# Tuning an antibody Fv against a phosphoribosylpyrophosphate synthetase

The starting design is an antibody Fv that sits over the acidic N-terminal stretch of a phosphoribosylpyrophosphate synthetase from Hymenobacteraceae.

Target: MELEEFNDLEEALAFLQSQGYTHTFHCDQNGWKCKETGQVYAPDQVALERCHRFQRWRRAHKVAVLYQVSVQDGTKGVIIDCCSTYGNALAGEYLLQMKLRQIKSEASGPLRP

Starting Fv: VH: QVQLQESGPGLVKPSETLSLTCTVSGFSVTDYALHWVRQAPGKGLEWLGVIYGPTVTRYNTPFTSRLTISVDTSKNQFSLKLSSVTAADTAVYYCARSEKQALVHWGQGTLVTVSS VL: EIVLTQSPDFQSVTPKEKVTITCRASQSVGSNLHWYQQKPDQSPKLLIKHASTLQSGIPSRFSGSGSGTDFTLTINSLEAEDAATYYCQQYDEKPLTFGQGTKLEIK

Numbering runs sequentially along each chain. VH Ser98, Lys100 and Gln101 in CDR-H3 hydrogen-bond to target Glu5, while VL Tyr91, Asp92 and Lys94 in CDR-L3 hold target Asn7. VH Arg58 and VL Lys94 form salt bridges with target Glu11, and VH Tyr52 lies against target Met1, Glu5 and Phe6. All structures and binding effects here are computed, not measured.

Each mutant is built on the best design so far, called the reference, and compared with it.

## 1. VH Asp31 to Phe, Ala33 to Tyr, Ser98 to Asn

These swaps give a large predicted loss. In the reference, VH Asp31 in CDR-H1 pairs its backbone with that of target Met1, Ala33 grazes target Met1 and Glu5, and Ser98 bonds to that glutamate. The mutant cannot be placed reliably. Crowding by the larger side chains is plausible, but no single swap can be blamed.

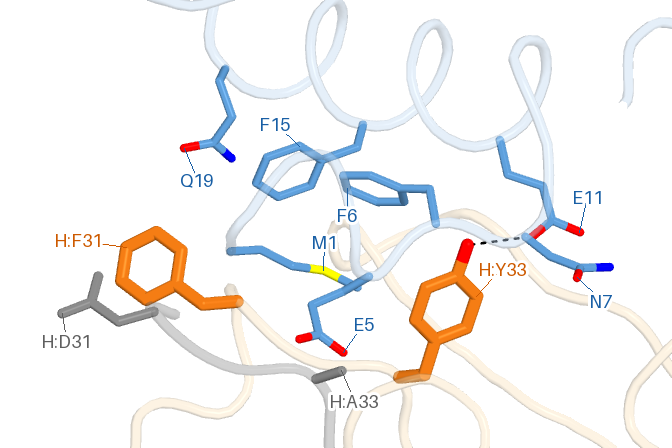
VH Ala33 to Tyr and Asp31 to Phe near target Met1, Glu5 and Phe6, with old side chains gray, new ones orange and target residues blue. In every panel, a dashed line is a polar contact in that particular model; only those that persist from model to model count as bonds in the text.

## 2. VH Arg58 to Lys, Gln101 to Arg; VL Lys94 to Tyr

This set is predicted to destabilize the complex severely, leaving no trustworthy pose. Both partners of target Glu11 change: VL Tyr94 has no charge, and VH Lys58 has less reach than arginine. VH Gln101, which bonds to target Glu5 and Asn7, goes too, so weaker charge pairing is only one candidate cause.

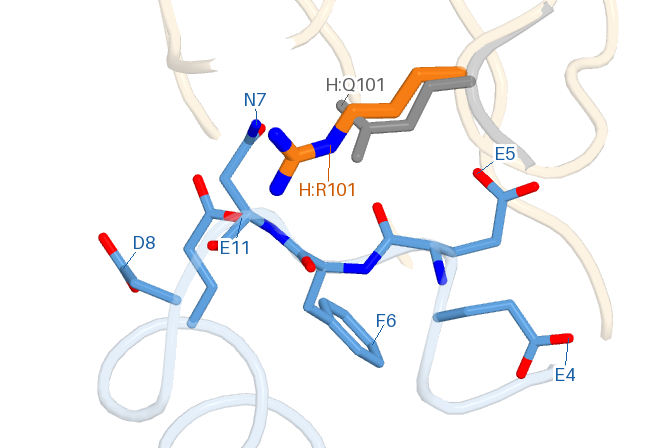
VH Gln101 to Arg, laid onto the reference pose, with target Glu4, Glu5 and Asn7.

## 3. VH Val56 to Ile, Lys100 to Ser; VL Asp92 to Tyr

Predicted binding is essentially unchanged, so the reference stays. VH position 56 in CDR-H2 shifts from target Ala14 to Ser18, and VH Ser100 trades packing against target Glu4 for hydrogen bonding to Glu2. VL Tyr92 keeps the backbone bond to target Asn7 and leans on Arg56. VH Glu99 gains a backbone bond to target Glu5 as VH Gln101 releases target Asn7. These changes may simply cancel.

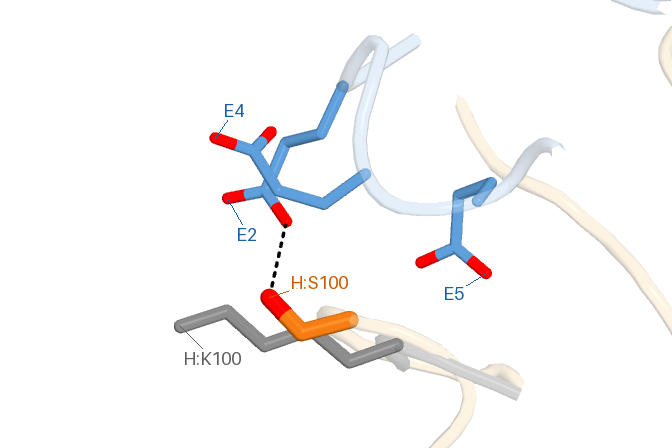
VH Lys100 to Ser beside target Glu2, Glu4 and Glu5.

## 4. VH Asp31 to Leu, Tyr52 to Ile, Lys100 to Asp

A large predicted loss follows, and the binding mode becomes uncertain. VH Ile52 removes the ring that covers target Met1, Glu5 and Phe6, while VH Asp100 would bring negative charge beside target Glu4 and Glu5. Either could be costly.

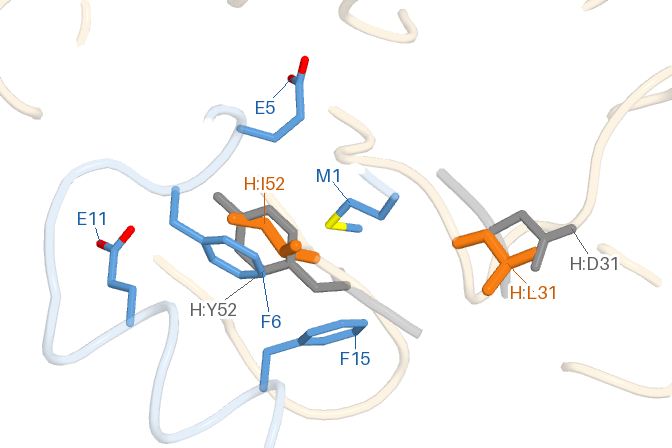
VH Tyr52 to Ile and Asp31 to Leu with target Met1, Glu5 and Phe6.

## 5. VH Lys100 to Ser

Alone, this swap is predicted to be neutral and is not kept. Packing against target Glu4 disappears, but the backbone bond to target Glu5 survives. The lysine side chain seems dispensable despite its acidic surroundings.

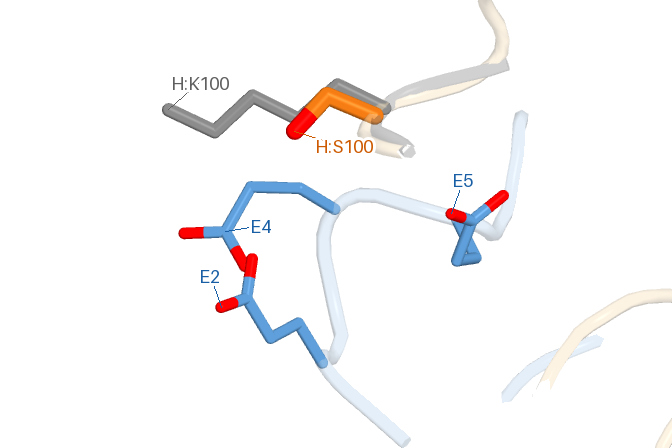
VH Lys100 to Ser with target Glu2, Glu4 and Glu5.

## 6. VH Pro54 to Lys, Lys100 to Ser, Gln101 to Thr; VL Glu93 to Arg

Together these are predicted to stabilize the complex, and all four enter the reference. VH Ser100 now bonds to target Glu2, Glu4 and Glu5, its small hydroxyl suiting the carboxylate cluster. VH Thr101 keeps the backbone bond to target Glu5, which VL Tyr91 also engages. VL Arg93 rests against target Arg56 despite their like charges, and VH Lys54 makes no lasting contact. Since Ser100 alone is neutral, the gain probably needs at least one companion swap.

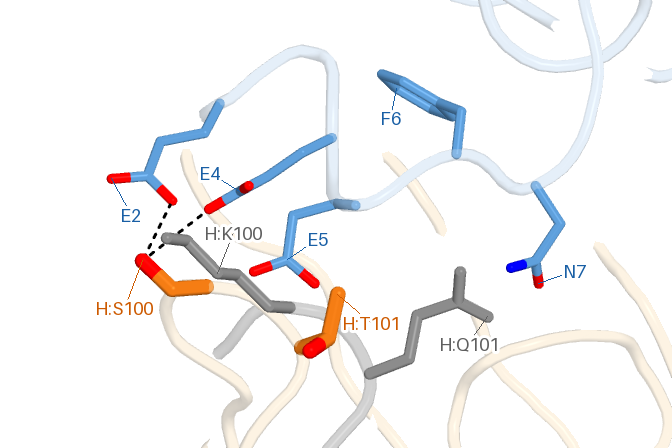
VH Lys100 to Ser and Gln101 to Thr with target Glu2, Glu4, Glu5 and Asn7.

## 7. VH Ala33 to Ile, Tyr52 to Pro, Arg58 to His, Glu99 to Asp

The predicted loss is large, with no dependable pose. Proline would erase VH Tyr52's aromatic packing and its bond to the backbone of target Glu5. Histidine, short and mostly neutral, is a poor substitute in VH Arg58's salt bridge to target Glu11. VH Ala33 and Glu99 only brush the target, though their swaps may also contribute.

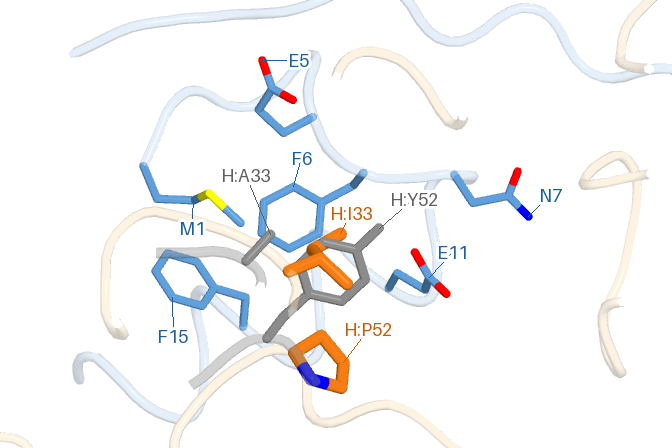
VH Tyr52 to Pro and Ala33 to Ile with target Met1, Glu5 and Phe6.

## 8. VL Asp92 to Leu

This single swap is predicted to destabilize the complex sharply. In the current reference, VL Asp92 bonds through its backbone to target Asn7 and Arg56 and forms a salt bridge with that arginine. With leucine, no convincing pose emerges. Tyrosine is tolerated here in mutant 3, so the need for an acid may depend on context: perhaps it now offsets the repulsion between VL Arg93 and target Arg56.

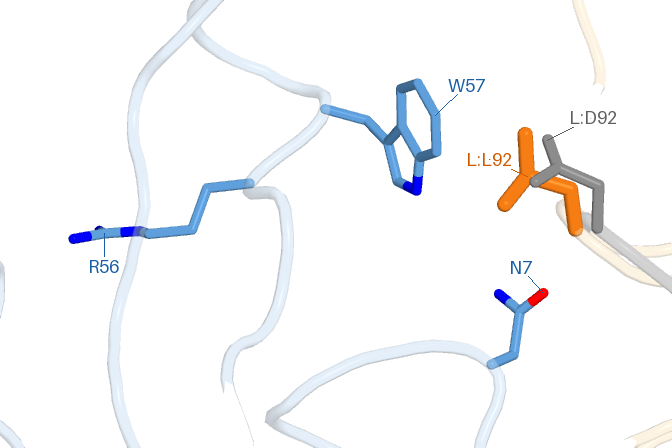
VL Asp92 to Leu with target Asn7, Arg56 and Trp57.

## 9. VH Asp31 to Ala, Tyr32 to Phe; VL Tyr91 to Asn

The result is a predicted gain, and this mutant becomes the reference. VL Asn91 gives up tyrosine's bonds to target Glu5 but adds a side-chain bond to target Asn7, a natural pairing of amides. VH Ala31 keeps the backbone bond to target Met1 while shedding negative charge near an acidic surface, and VH Phe32 stays peripheral.

Elsewhere, VH Tyr52 gains target Phe15 but loses its bond to the Glu5 backbone, and VH Ser100 loses its bond to target Glu4. The credit cannot be divided among the swaps.

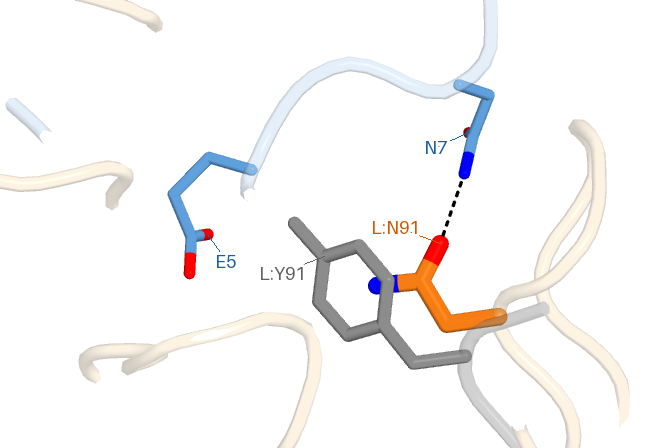
VL Tyr91 to Asn with target Glu5 and Asn7.

## 10. VH Tyr52 to Phe, Gly53 to Phe, Ser100 to Lys; VL Asp92 to Trp

This combination brings a steep predicted loss and cannot be positioned with confidence. It removes VL Asp92's salt bridge to target Arg56 and the VH Ser100 hydroxyl that bonds to target Glu2. VH Phe52 retains a ring, but another at position 53, close to target Met1 and Phe15, may not fit.

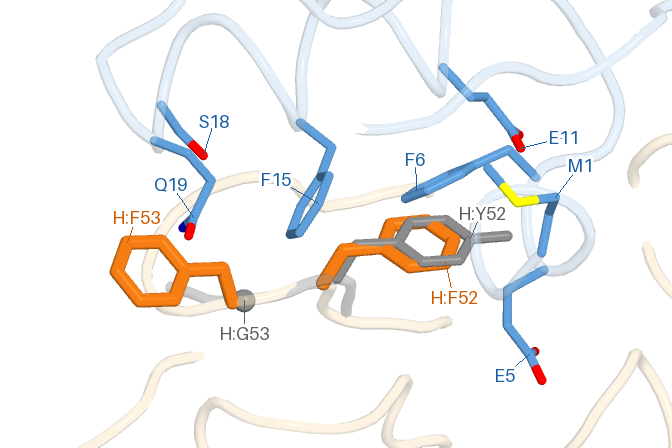
VH Tyr52 to Phe and Gly53 to Phe with target Met1, Phe6 and Phe15.

## 11. VH Gly53 to Ala, Val56 to Ile, Thr101 to Arg; VL Arg93 to Glu

Strong destabilization is predicted, and the new contacts are unresolved. In the reference, VH Thr101 lies against target Glu5 and VL Arg93 against target Arg56. VH Arg101 also appears in mutant 2, hinting that it is too bulky for the site, although neither mutant isolates it.

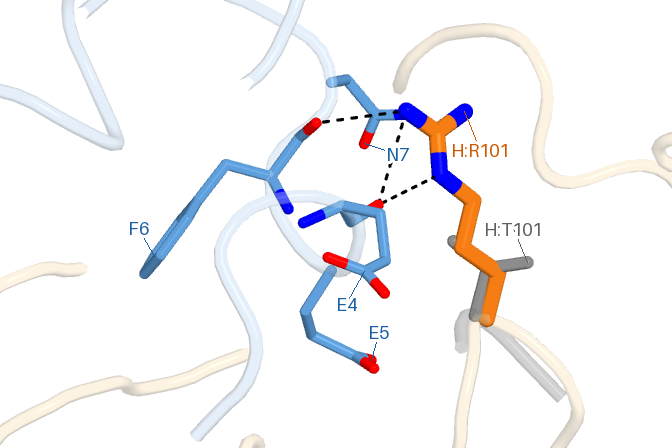
VH Thr101 to Arg with target Glu4, Glu5, Phe6 and Asn7.

## 12. VH Leu103 to Phe

The swap yields a predicted gain and is carried forward. Neither side chain at this CDR-H3 position contacts the target consistently. Some packing even disappears: VH Ala33 with target Glu5, VH Tyr52 with target Phe15, and VL Lys94 with target Asn7. The contacts do not explain the gain, though the ring might support the loop from within.

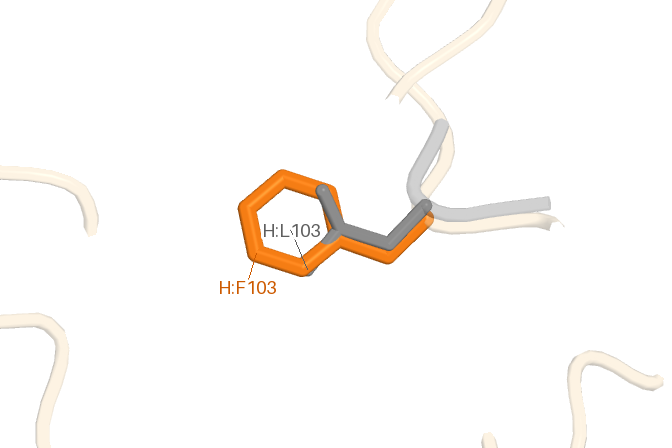
VH Leu103 to Phe, with no target residue near enough to draw.

## 13. VH Ala31 to Trp, Ala33 to Glu, Val56 to Leu, Arg58 to Asp

Here the predicted loss is severe, and no pose is credible. VH Asp58 would face target Glu11 with a like charge in place of a salt bridge, and VH Glu33 would sit near target Glu5. Repulsion is a reasonable guess, with the bulk of VH Trp31 beside target Met1 another.

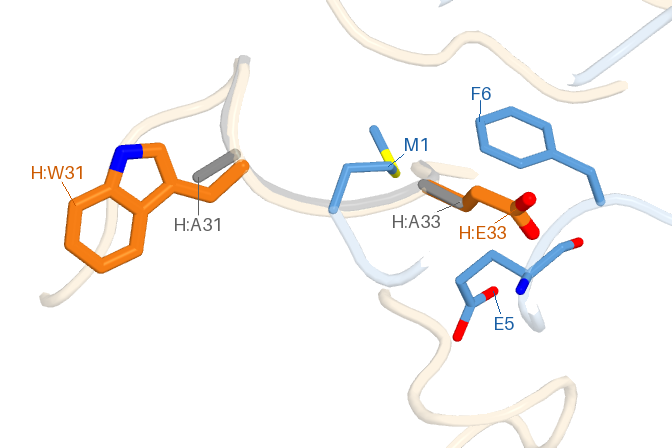
VH Ala31 to Trp and Ala33 to Glu, laid onto the reference pose, with target Met1, Glu5 and Phe6.

## 14. VH Phe32 to Tyr, Val56 to Ile, Thr101 to Gln; VL Arg93 to Glu

These swaps are predicted to destabilize the complex greatly. VH Ile56 extends its packing from target Ala14 to Phe15 and Ser18, and VH Tyr32 remains marginal. However, VH Gln101 trades the backbone bond to target Glu5 for a bond to the Glu4 backbone, VL Glu93 only skims target Arg56, and VL Asn91 loses its side-chain bond to target Asn7.

Extra packing apparently cannot compensate. All four residues are present in the neutral mutant 3, so their cost likely depends on the surrounding sequence.

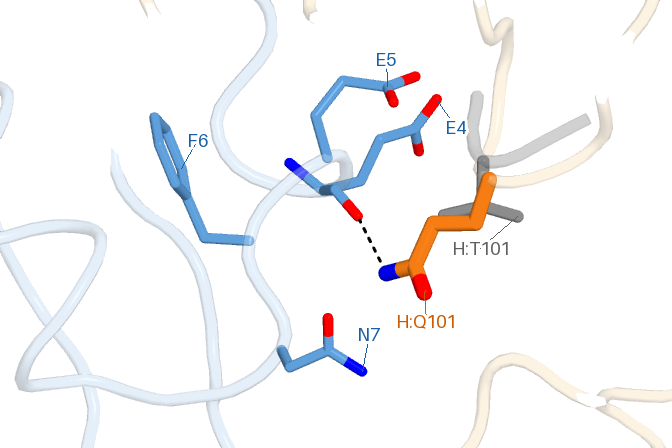
VH Thr101 to Gln with target Glu4, Glu5, Phe6 and Asn7.

## 15. VH Ser98 to Pro; VL Asp92 to Lys, Lys94 to His

This mutant shows a predicted loss and adopts a different pose. VH Pro98 lacks the hydroxyl that bonds to target Glu5. VL Lys92 leaves target Asn7 and Arg56 for a salt bridge with Glu2, while VL His94 leaves target Asn7 and Glu11 for Met1, Glu5 and Phe6. The new contacts seem not to repay the lost ones.

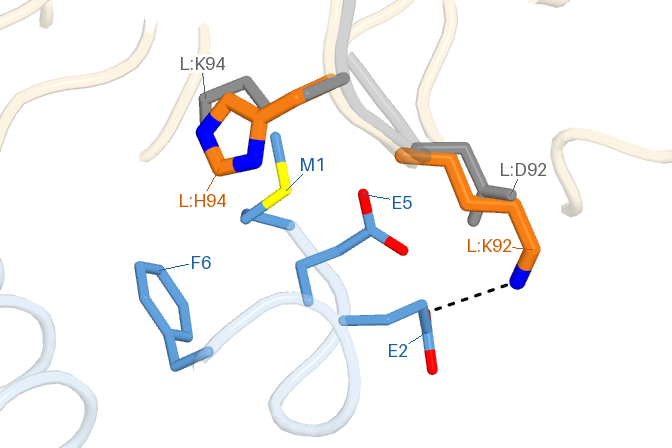
VL Lys94 to His and Asp92 to Lys, with the old binder laid onto the new pose, near target Met1, Glu2, Glu5 and Phe6.

## What this target wants

The best design is mutant 12, a large predicted gain over the start. It carries VH Ala31, Phe32, Lys54, Ser100, Thr101 and Phe103, plus VL Asn91 and Arg93.

Final Fv: VH: QVQLQESGPGLVKPSETLSLTCTVSGFSVTAFALHWVRQAPGKGLEWLGVIYGKTVTRYNTPFTSRLTISVDTSKNQFSLKLSSVTAADTAVYYCARSESTAFVHWGQGTLVTVSS VL: EIVLTQSPDFQSVTPKEKVTITCRASQSVGSNLHWYQQKPDQSPKLLIKHASTLQSGIPSRFSGSGSGTDFTLTINSLEAEDAATYYCQQNDRKPLTFGQGTKLEIK

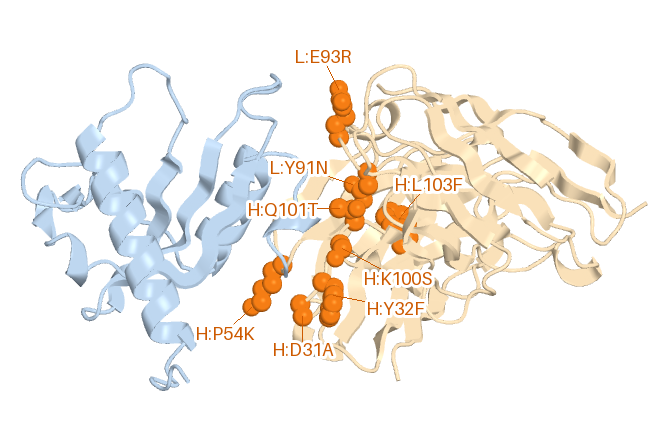
The final complex, with the target pale blue, the binder pale orange and side chains that differ from the start as orange spheres.

The predictions favor small polar residues at VH 98, 100 and 101, whose hydroxyls or backbones bond to target Glu2, Glu4 and Glu5. They also favor positive charges at VH 58 and VL 94 for target Glu11, and tyrosine at VH 52 over target Met1 and Phe6. In CDR-L3, the preferred arrangement has VL Asn91 bonding to target Asn7, and VL Asp92 pairing with target Arg56 alongside VL Arg93. Phenylalanine at VH 103 helps without steady contact.

The clearest thing to avoid is leucine in place of VL Asp92 in that setting. Combined swaps argue more tentatively against bulk at VH 33, 53 and 101, new acids facing the target's glutamates, and giving up the salt bridges to target Glu11.